Mutating a minibinder against Streptomyces pyridoxamine 5'-phosphate oxidase

The target is pyridoxamine 5'-phosphate oxidase from Streptomyces.

Target sequence: MSQNDAFRALDRQECLRLLAEAPVGRVVYTRQALPAVLPINFCLDTDLSVLLRTSPDSDLIRAIDGVVVAFEADEFDATTQSGWSVVVTGRATLVTDLAEHERLSHSGPTSWMPLRDAVLVRIESGIVTGRELKGTHGAR

Starting minibinder: SEEEKKLLEESLEAFGKFFHEKKAEIYEKHKNNPNATDAEFAKDLSLLLELLSEFMKKYREAKKALS

Modelled complex:
């Protein structure tokens, strides 16, 4: 079977719907001219931007604030060899409007990291791409 | 009280203005000064982010105490 037959491109609406269901994703960015990947809890805001909650980490914030980054989430079932992946490419910005910060803190993402995470970053849902992999249930 | 709630919200607004202005100042310092170092940028930003974290913690504690 062709790899092309196994993949289906997802449209923007499908991608955003799948993102809303995922509990964690990964920020992909550049640090000191090298690629970096940070697994992180997230959620979608009402404007469908990606919201990240993180610690007061100046190295991370210096690397991504005001910079275009990628954010990826996926879900794969190895038994059925099926699932999906979504990538959001957009500008990340530190949330500086503290009334907005407070609103998001009541409904924002749950962090994997210790509970001193009070820094919020928003990633615009600018370019959103995704693929769905249809399972092969033992080729069967 | 209503007076305490009003003062608390005024403090959020005031800190928000300070935070926004200070962040802009730090970024302009690094962007426009060829003598500025990455270490100085990291230090300035780290201090500001820690201030945000501490302020929001105290704000939330105070808001809970007033509710």
């Amino acid at each position: 079977m062709s790899q092309n037959d196994a993949f289906r491109a997802l449209d923007r609406q499908e991608c955003l719907r799948l993102l809303a269901e995922a509990p964690v994703g990964r920020v992909v960015y550049t640090r000191q001219a090298l690629p970096a990947v940070l697994p992180i809890n997230f959620c979608l805001d009402t404007d469908l931007s990606v919201l990240l909650r993180t610690s007061p980490d100046s190295d991370l914030i210096r690397a991504i604030d005001g910079v275009v980054v990628a954010f990826e989430a996926d879900e794969f079932d190895a038994t059925t060899q099926s699932g999906w992946s979504v990538v959001v490419t957009g500008r990340a910005t530190l949330v500086t409007d503290l009334a907005e910060h407070e609103r998001l803190s009541h409904s924002g993402p749950t962090s994997w990291m210790p509970l001193r995470d009070a820094v919020l970053v928003r990633i615009e849902s600018g370019i959103v791409t995704g693929r769905e992999l249809k399972g092969t249930h033992g080729a069967r | 009280s209503e007076e305490e709630k009003k003062l608390l919200e005024e403090s959020l607004e005031a800190f928000g203005k300070f935070f926004h202005e200070k962040k802009a100042e730090i970024y302009e310092k690094h962007k426009n000064n060829p003598n500025a170092t990455d270490a100085e940028f990291a230090k300035d930003l780290s201090l500001l982010l820690e201030l945000l974290s501490e302020f929001m913690k105290k704000y939330r504690e105070a808001k809970k105490a007033l509710s």

All structures and outcomes here are computed predictions, and none has been confirmed by experiment.

Trial 1. With E40D, F41K and A42K in the second helix, the variant underperforms the starting design in silico. Binder Phe41 and Ala42 lie against target Arg62, so lysines here may be repelled by its positive charge. The variant has no reliable pose to confirm this, and the starting design remains the incumbent, the best so far.

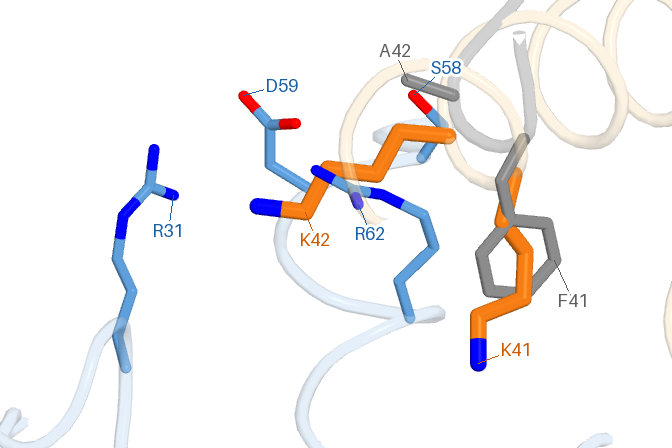
A42K and F41K overlaid on the incumbent's pose near target Ser58 and Arg62, with old side chains gray, new ones orange and target residues blue. Only one of the repeated predictions is pictured each time, with dashes for its possible hydrogen bonds; the text counts only contacts that most of the models share.

Trial 2. K23A, D38Y and R60F together underperform. In the incumbent, binder Lys23 forms a salt bridge with target Asp65, while binder Arg60 pairs with target Glu102 and hydrogen-bonds to target His101 and Ser105. The variant's placement is uncertain, but neither alanine nor phenylalanine can supply those polar links.

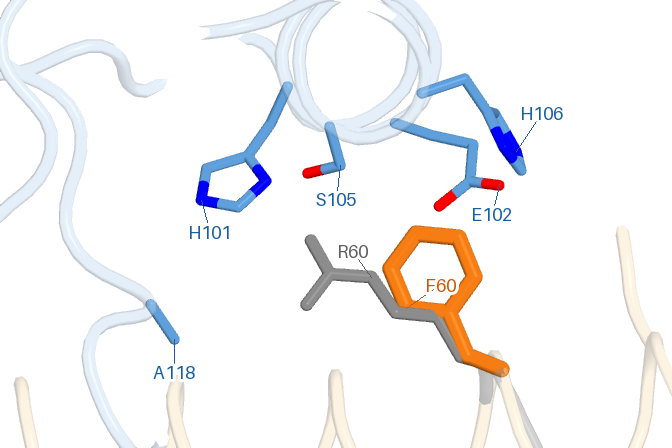
R60F overlaid on the incumbent's pose beside target His101, Glu102 and Ser105.

Trial 3. The combination L49M, L52Q, F55P and M56E underperforms in silico. Binder Leu52 rests on target Leu98, and binder Met56 on target His101 and Glu102. No dependable pose emerges, but making both residues polar probably weakens the packing, and proline may disrupt the second helix.

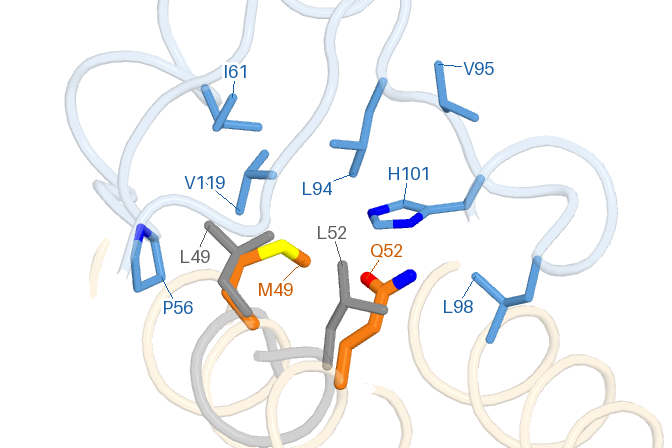
L49M and L52Q overlaid on the incumbent's pose near target Pro56, Ile61 and Leu98.

Trial 4. A variant carrying G16Q, S46Y and E50W also underperforms. Binder Gly16 and Ser46 only graze target Leu98 and Ser58, respectively, while binder Glu50 lies on target Pro56. Every replacement is larger, so crowding is plausible, although the new contacts cannot be established.

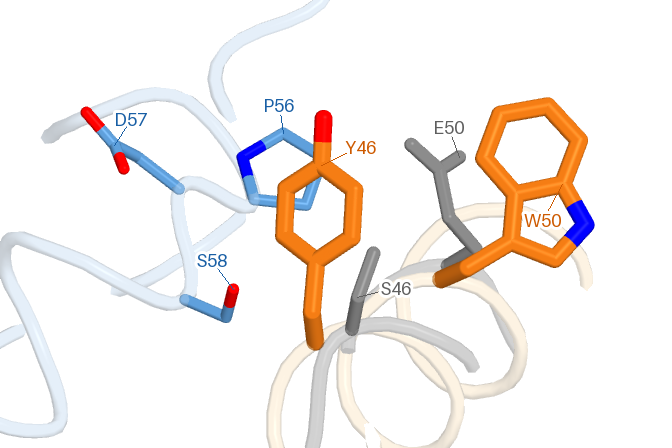
S46Y and E50W overlaid on the incumbent's pose beside target Pro56, Asp57 and Ser58.

Trial 5. L12R, L51F, L52Q and R60Y underperform as a set. Binder Leu12 and Leu52 cover target Leu98 from separate helices, a job poorly suited to charged or polar side chains. Tyrosine also cannot keep binder Arg60's salt bridge. Either change could matter, but the complex is too uncertain to say.

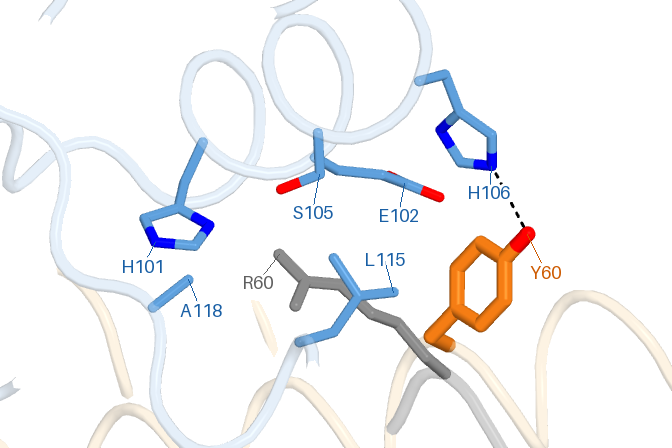
R60Y near target His101, Glu102 and Ser105.

Trial 6. The pair L12F and Y59F underperforms in silico. One mutation adds bulk beside target Leu98, and the other removes a hydroxyl from the ring lying against target Glu102. Without a trustworthy pose, the contacts do not explain the result.

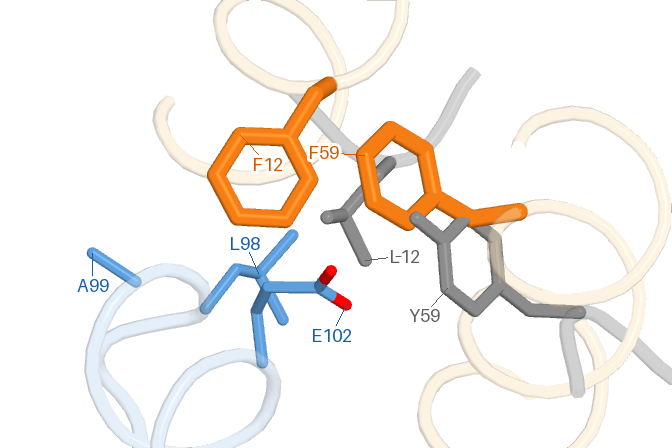
L12F and Y59F beside target Leu98, Ala99 and Glu102.

Trial 7. Combining L12V, D38N and Y59F gives a variant that underperforms. Valine offers target Leu98 less surface, and asparagine removes a negative charge near target Arg62. The recurrence of Y59F suggests that the hydroxyl may be useful, but this mutation is never tested alone and the pose is unresolved.

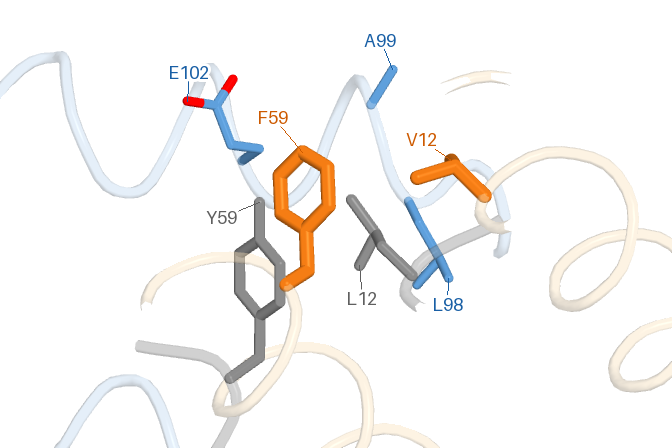
L12V and Y59F beside target Leu98, Ala99 and Glu102.

Trial 8. With L12A, F15M and F41V, the design underperforms the incumbent. Binder Leu12 and Phe15 both contact target Leu98, and binder Phe41 leans on target Arg62. Smaller side chains probably bury less of these residues, though the variant cannot be placed reliably.

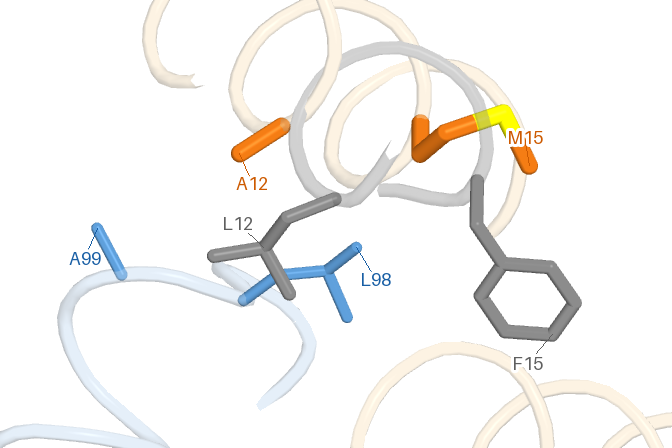
L12A and F15M near target Leu98 and Ala99.

Trial 9. K6R, E50R and S53L together outperform in silico and enter the incumbent. Binder Ser53 only skims the surface, whereas leucine fits against target Pro56, Asp117, Ala118 and Val119. Binder Arg50 keeps the contact with target Pro56 and, with the charge reversed, adds a salt bridge to target Asp57. Elsewhere, binder Asp38 now pairs with target Arg62. Fuller packing and better matched charges probably share the credit, since binder Arg6 makes no lasting contact.

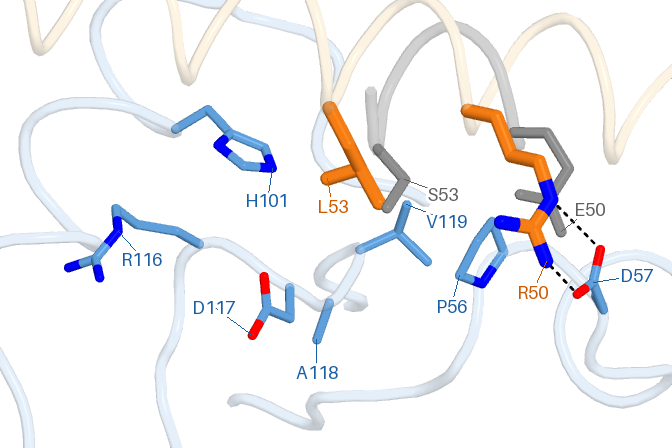
S53L and E50R near target Pro56, Asp57, Asp117, Ala118 and Val119.

Trial 10. The set F19Y, L51F and L53S underperforms by a wide margin. Returning binder position 53 to serine removes the side chain that spans target Pro56 and Val119. That is the likeliest cause, but there is no reliable pose, and the other mutations, including a hydroxyl added near target Thr96, may contribute.

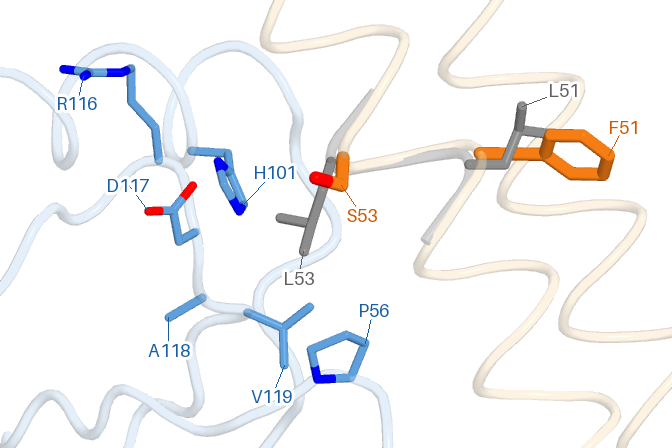
L53S and L51F overlaid on the incumbent's pose, with target Pro56, Ala118 and Val119.

Trial 11. With F19V and D38E, the variant outperforms and becomes the incumbent. Binder Val19 touches target Thr96 as phenylalanine does, and binder Glu38 preserves the salt bridge to target Arg62. Binder Leu52 gains a contact with target His101, but the mutated positions themselves offer no clear explanation.

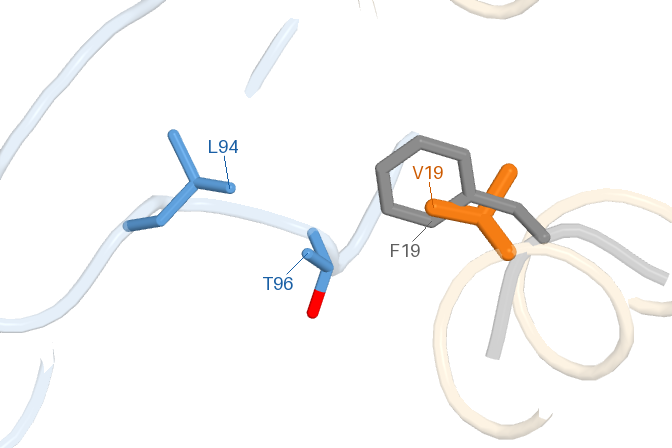
F19V beside target Leu94 and Thr96.

Trial 12. Y27L, A42V, L49F and R50K greatly underperform in silico. Leucine cannot make binder Tyr27's hydrogen bond to target Asp65, and phenylalanine may be too bulky where binder Leu49 sits among target Pro56, Leu94 and Val119. Both explanations are tentative because the variant's position is unclear.

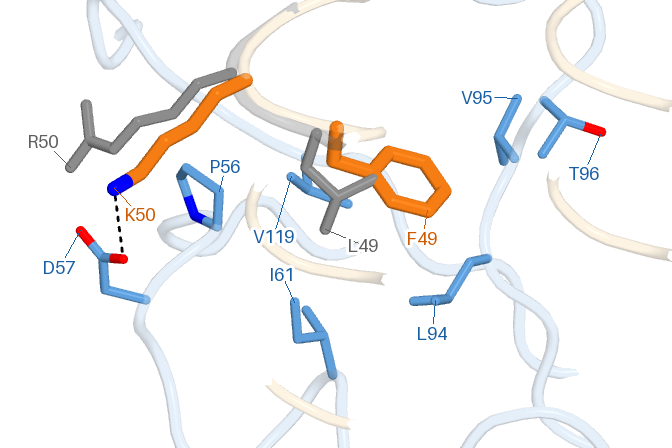
L49F and R50K near target Pro56, Asp57, Leu94 and Val119.

Trial 13. The combination L12F, A36Y and A42F outperforms, and all three mutations are carried forward. Binder Ala42 touches only target Arg62, while phenylalanine also reaches target Asp57, Ser58 and Ile61. This broader cover plausibly outweighs the loss of binder Glu38's salt bridge. Binder Phe12 retains leucine's contacts with target Leu98 and Ala99, and binder Tyr36, in the loop, has no steady partner. L12F also appears in trial 6, a reminder that a group's outcome is no verdict on each member.

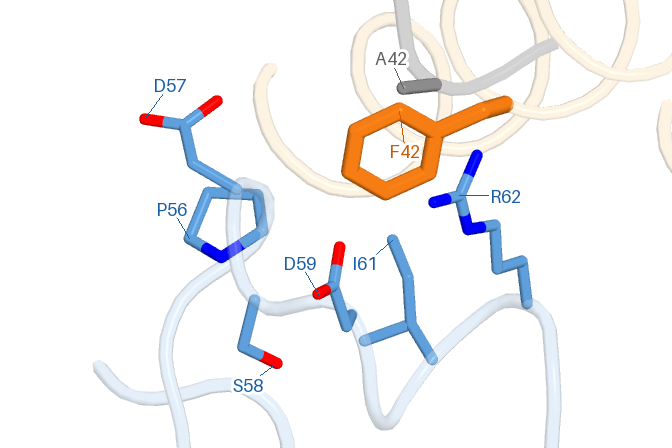
A42F beside target Asp57, Ser58, Ile61 and Arg62.

Trial 14. Pairing K23R with F42L makes the design underperform by a large margin. Binder Arg23 keeps the salt bridge to target Asp65 and adds hydrogen bonds to target Thr96 and the backbone of target Leu94. Binder Leu42, however, only brushes target Asp59 and Arg62. The extra polar bonds apparently cannot make up for the ring's packing.

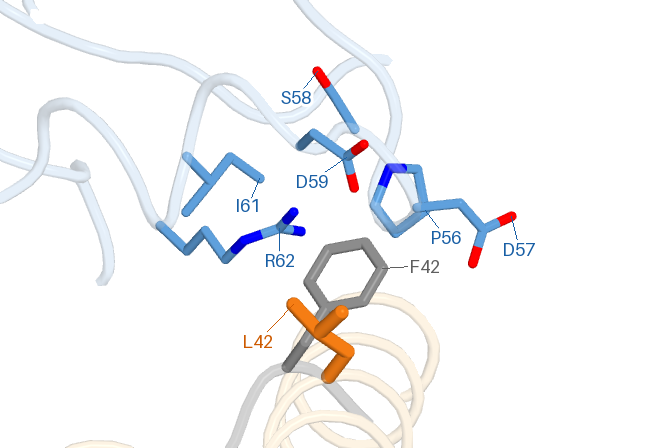
F42L near target Asp57, Asp59, Ile61 and Arg62.

Trial 15. F12R, F41L, F42K and L52I strongly underperform in silico. Binder Lys42 gains a salt bridge with target Asp59 but gives up target Asp57, Ser58 and Ile61. Binder Leu41 loses target Arg62, binder Arg12 loses target Ala99, and binder Ile52 keeps only target Thr96. Here too, new charge pairing seems a poor trade for buried surface.

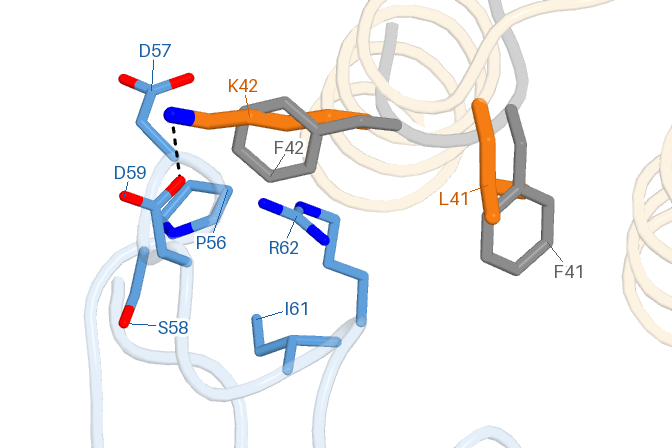
F42K and F41L near target Ser58, Asp59 and Arg62.

Trial 16. A variant with F42L, S46T and R60H underperforms heavily. It lacks the ring of binder Phe42, alters the serine that hydrogen-bonds to the backbone of target Pro56, and replaces the arginine now paired with target Asp117. Its pose is undetermined, but every variant that replaces binder Phe42 fares far worse, which implicates the ring without isolating it.

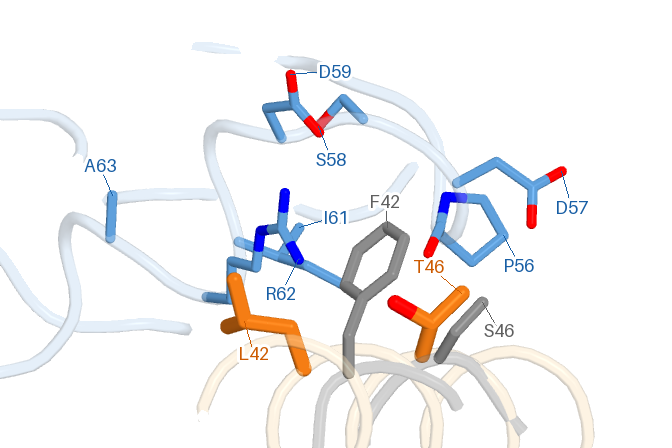
F42L and S46T overlaid on the incumbent's pose near target Pro56, Ser58 and Arg62.

Trial 17. Together, A39E, L47E, L52I and S67N outperform in silico and are kept. Unlike alanine, binder Glu39 reaches target Arg62 and forms a salt bridge, a plausible source of the gain. Binder Ile52 here retains leucine's contacts with target Thr96, Leu98 and His101, while binder Glu47 and Asn67 have no consistent partners. Elsewhere, binder Lys23 trades its salt bridge with target Asp65 for a hydrogen bond to target Thr96, and binder Leu49 settles against target Pro56 and Leu94.

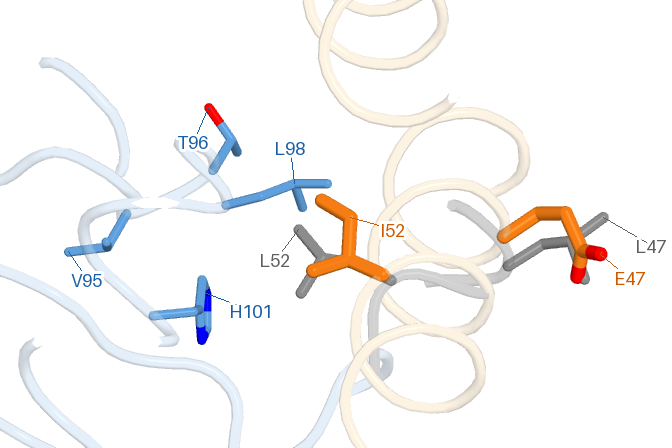
L52I and L47E, with target Thr96, Leu98 and His101.

The design from trial 17 is the best overall. It far outperforms the start in silico and has a confidently predicted interface, carrying K6R, L12F, F19V, A36Y, D38E, A39E, A42F, L47E, E50R, L52I, S53L and S67N.

Final minibinder: SEEEKRLLEESFEAFGKFVHEKKAEIYEKHKNNPNYTEEEFFKDLSELLRLILEFMKKYREAKKALN

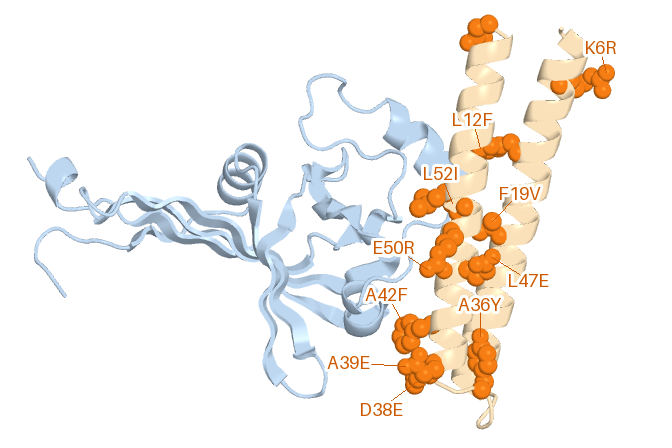
The final complex, with the target pale blue, the binder pale orange and side chains that differ from the start shown as orange spheres.

Against this target, the predictions favor a broad hydrophobic face. Binder Phe12, Phe15, Ile52, Phe55 and Met56 surround target Leu98, leucines at binder positions 49 and 53 cover target Pro56 and Val119, and an aromatic ring at binder position 42 lies on target Arg62.

Around that face, they favor complementary polar groups: an acid at binder position 39 for target Arg62, and basic residues at binder positions 50, 60 and 63 for target Asp57, Asp117 and Glu102, respectively. Binder Lys23, Tyr27 and Ser46 supply hydrogen bonds to target Thr96, Asp65 and the Pro56 backbone.

The predictions argue against shrinking binder Phe42 or Leu53, placing polar side chains over target Leu98, putting proline in the second helix, or giving up packing to gain a polar bond. Because every trial combines mutations, each of these preferences remains an inference.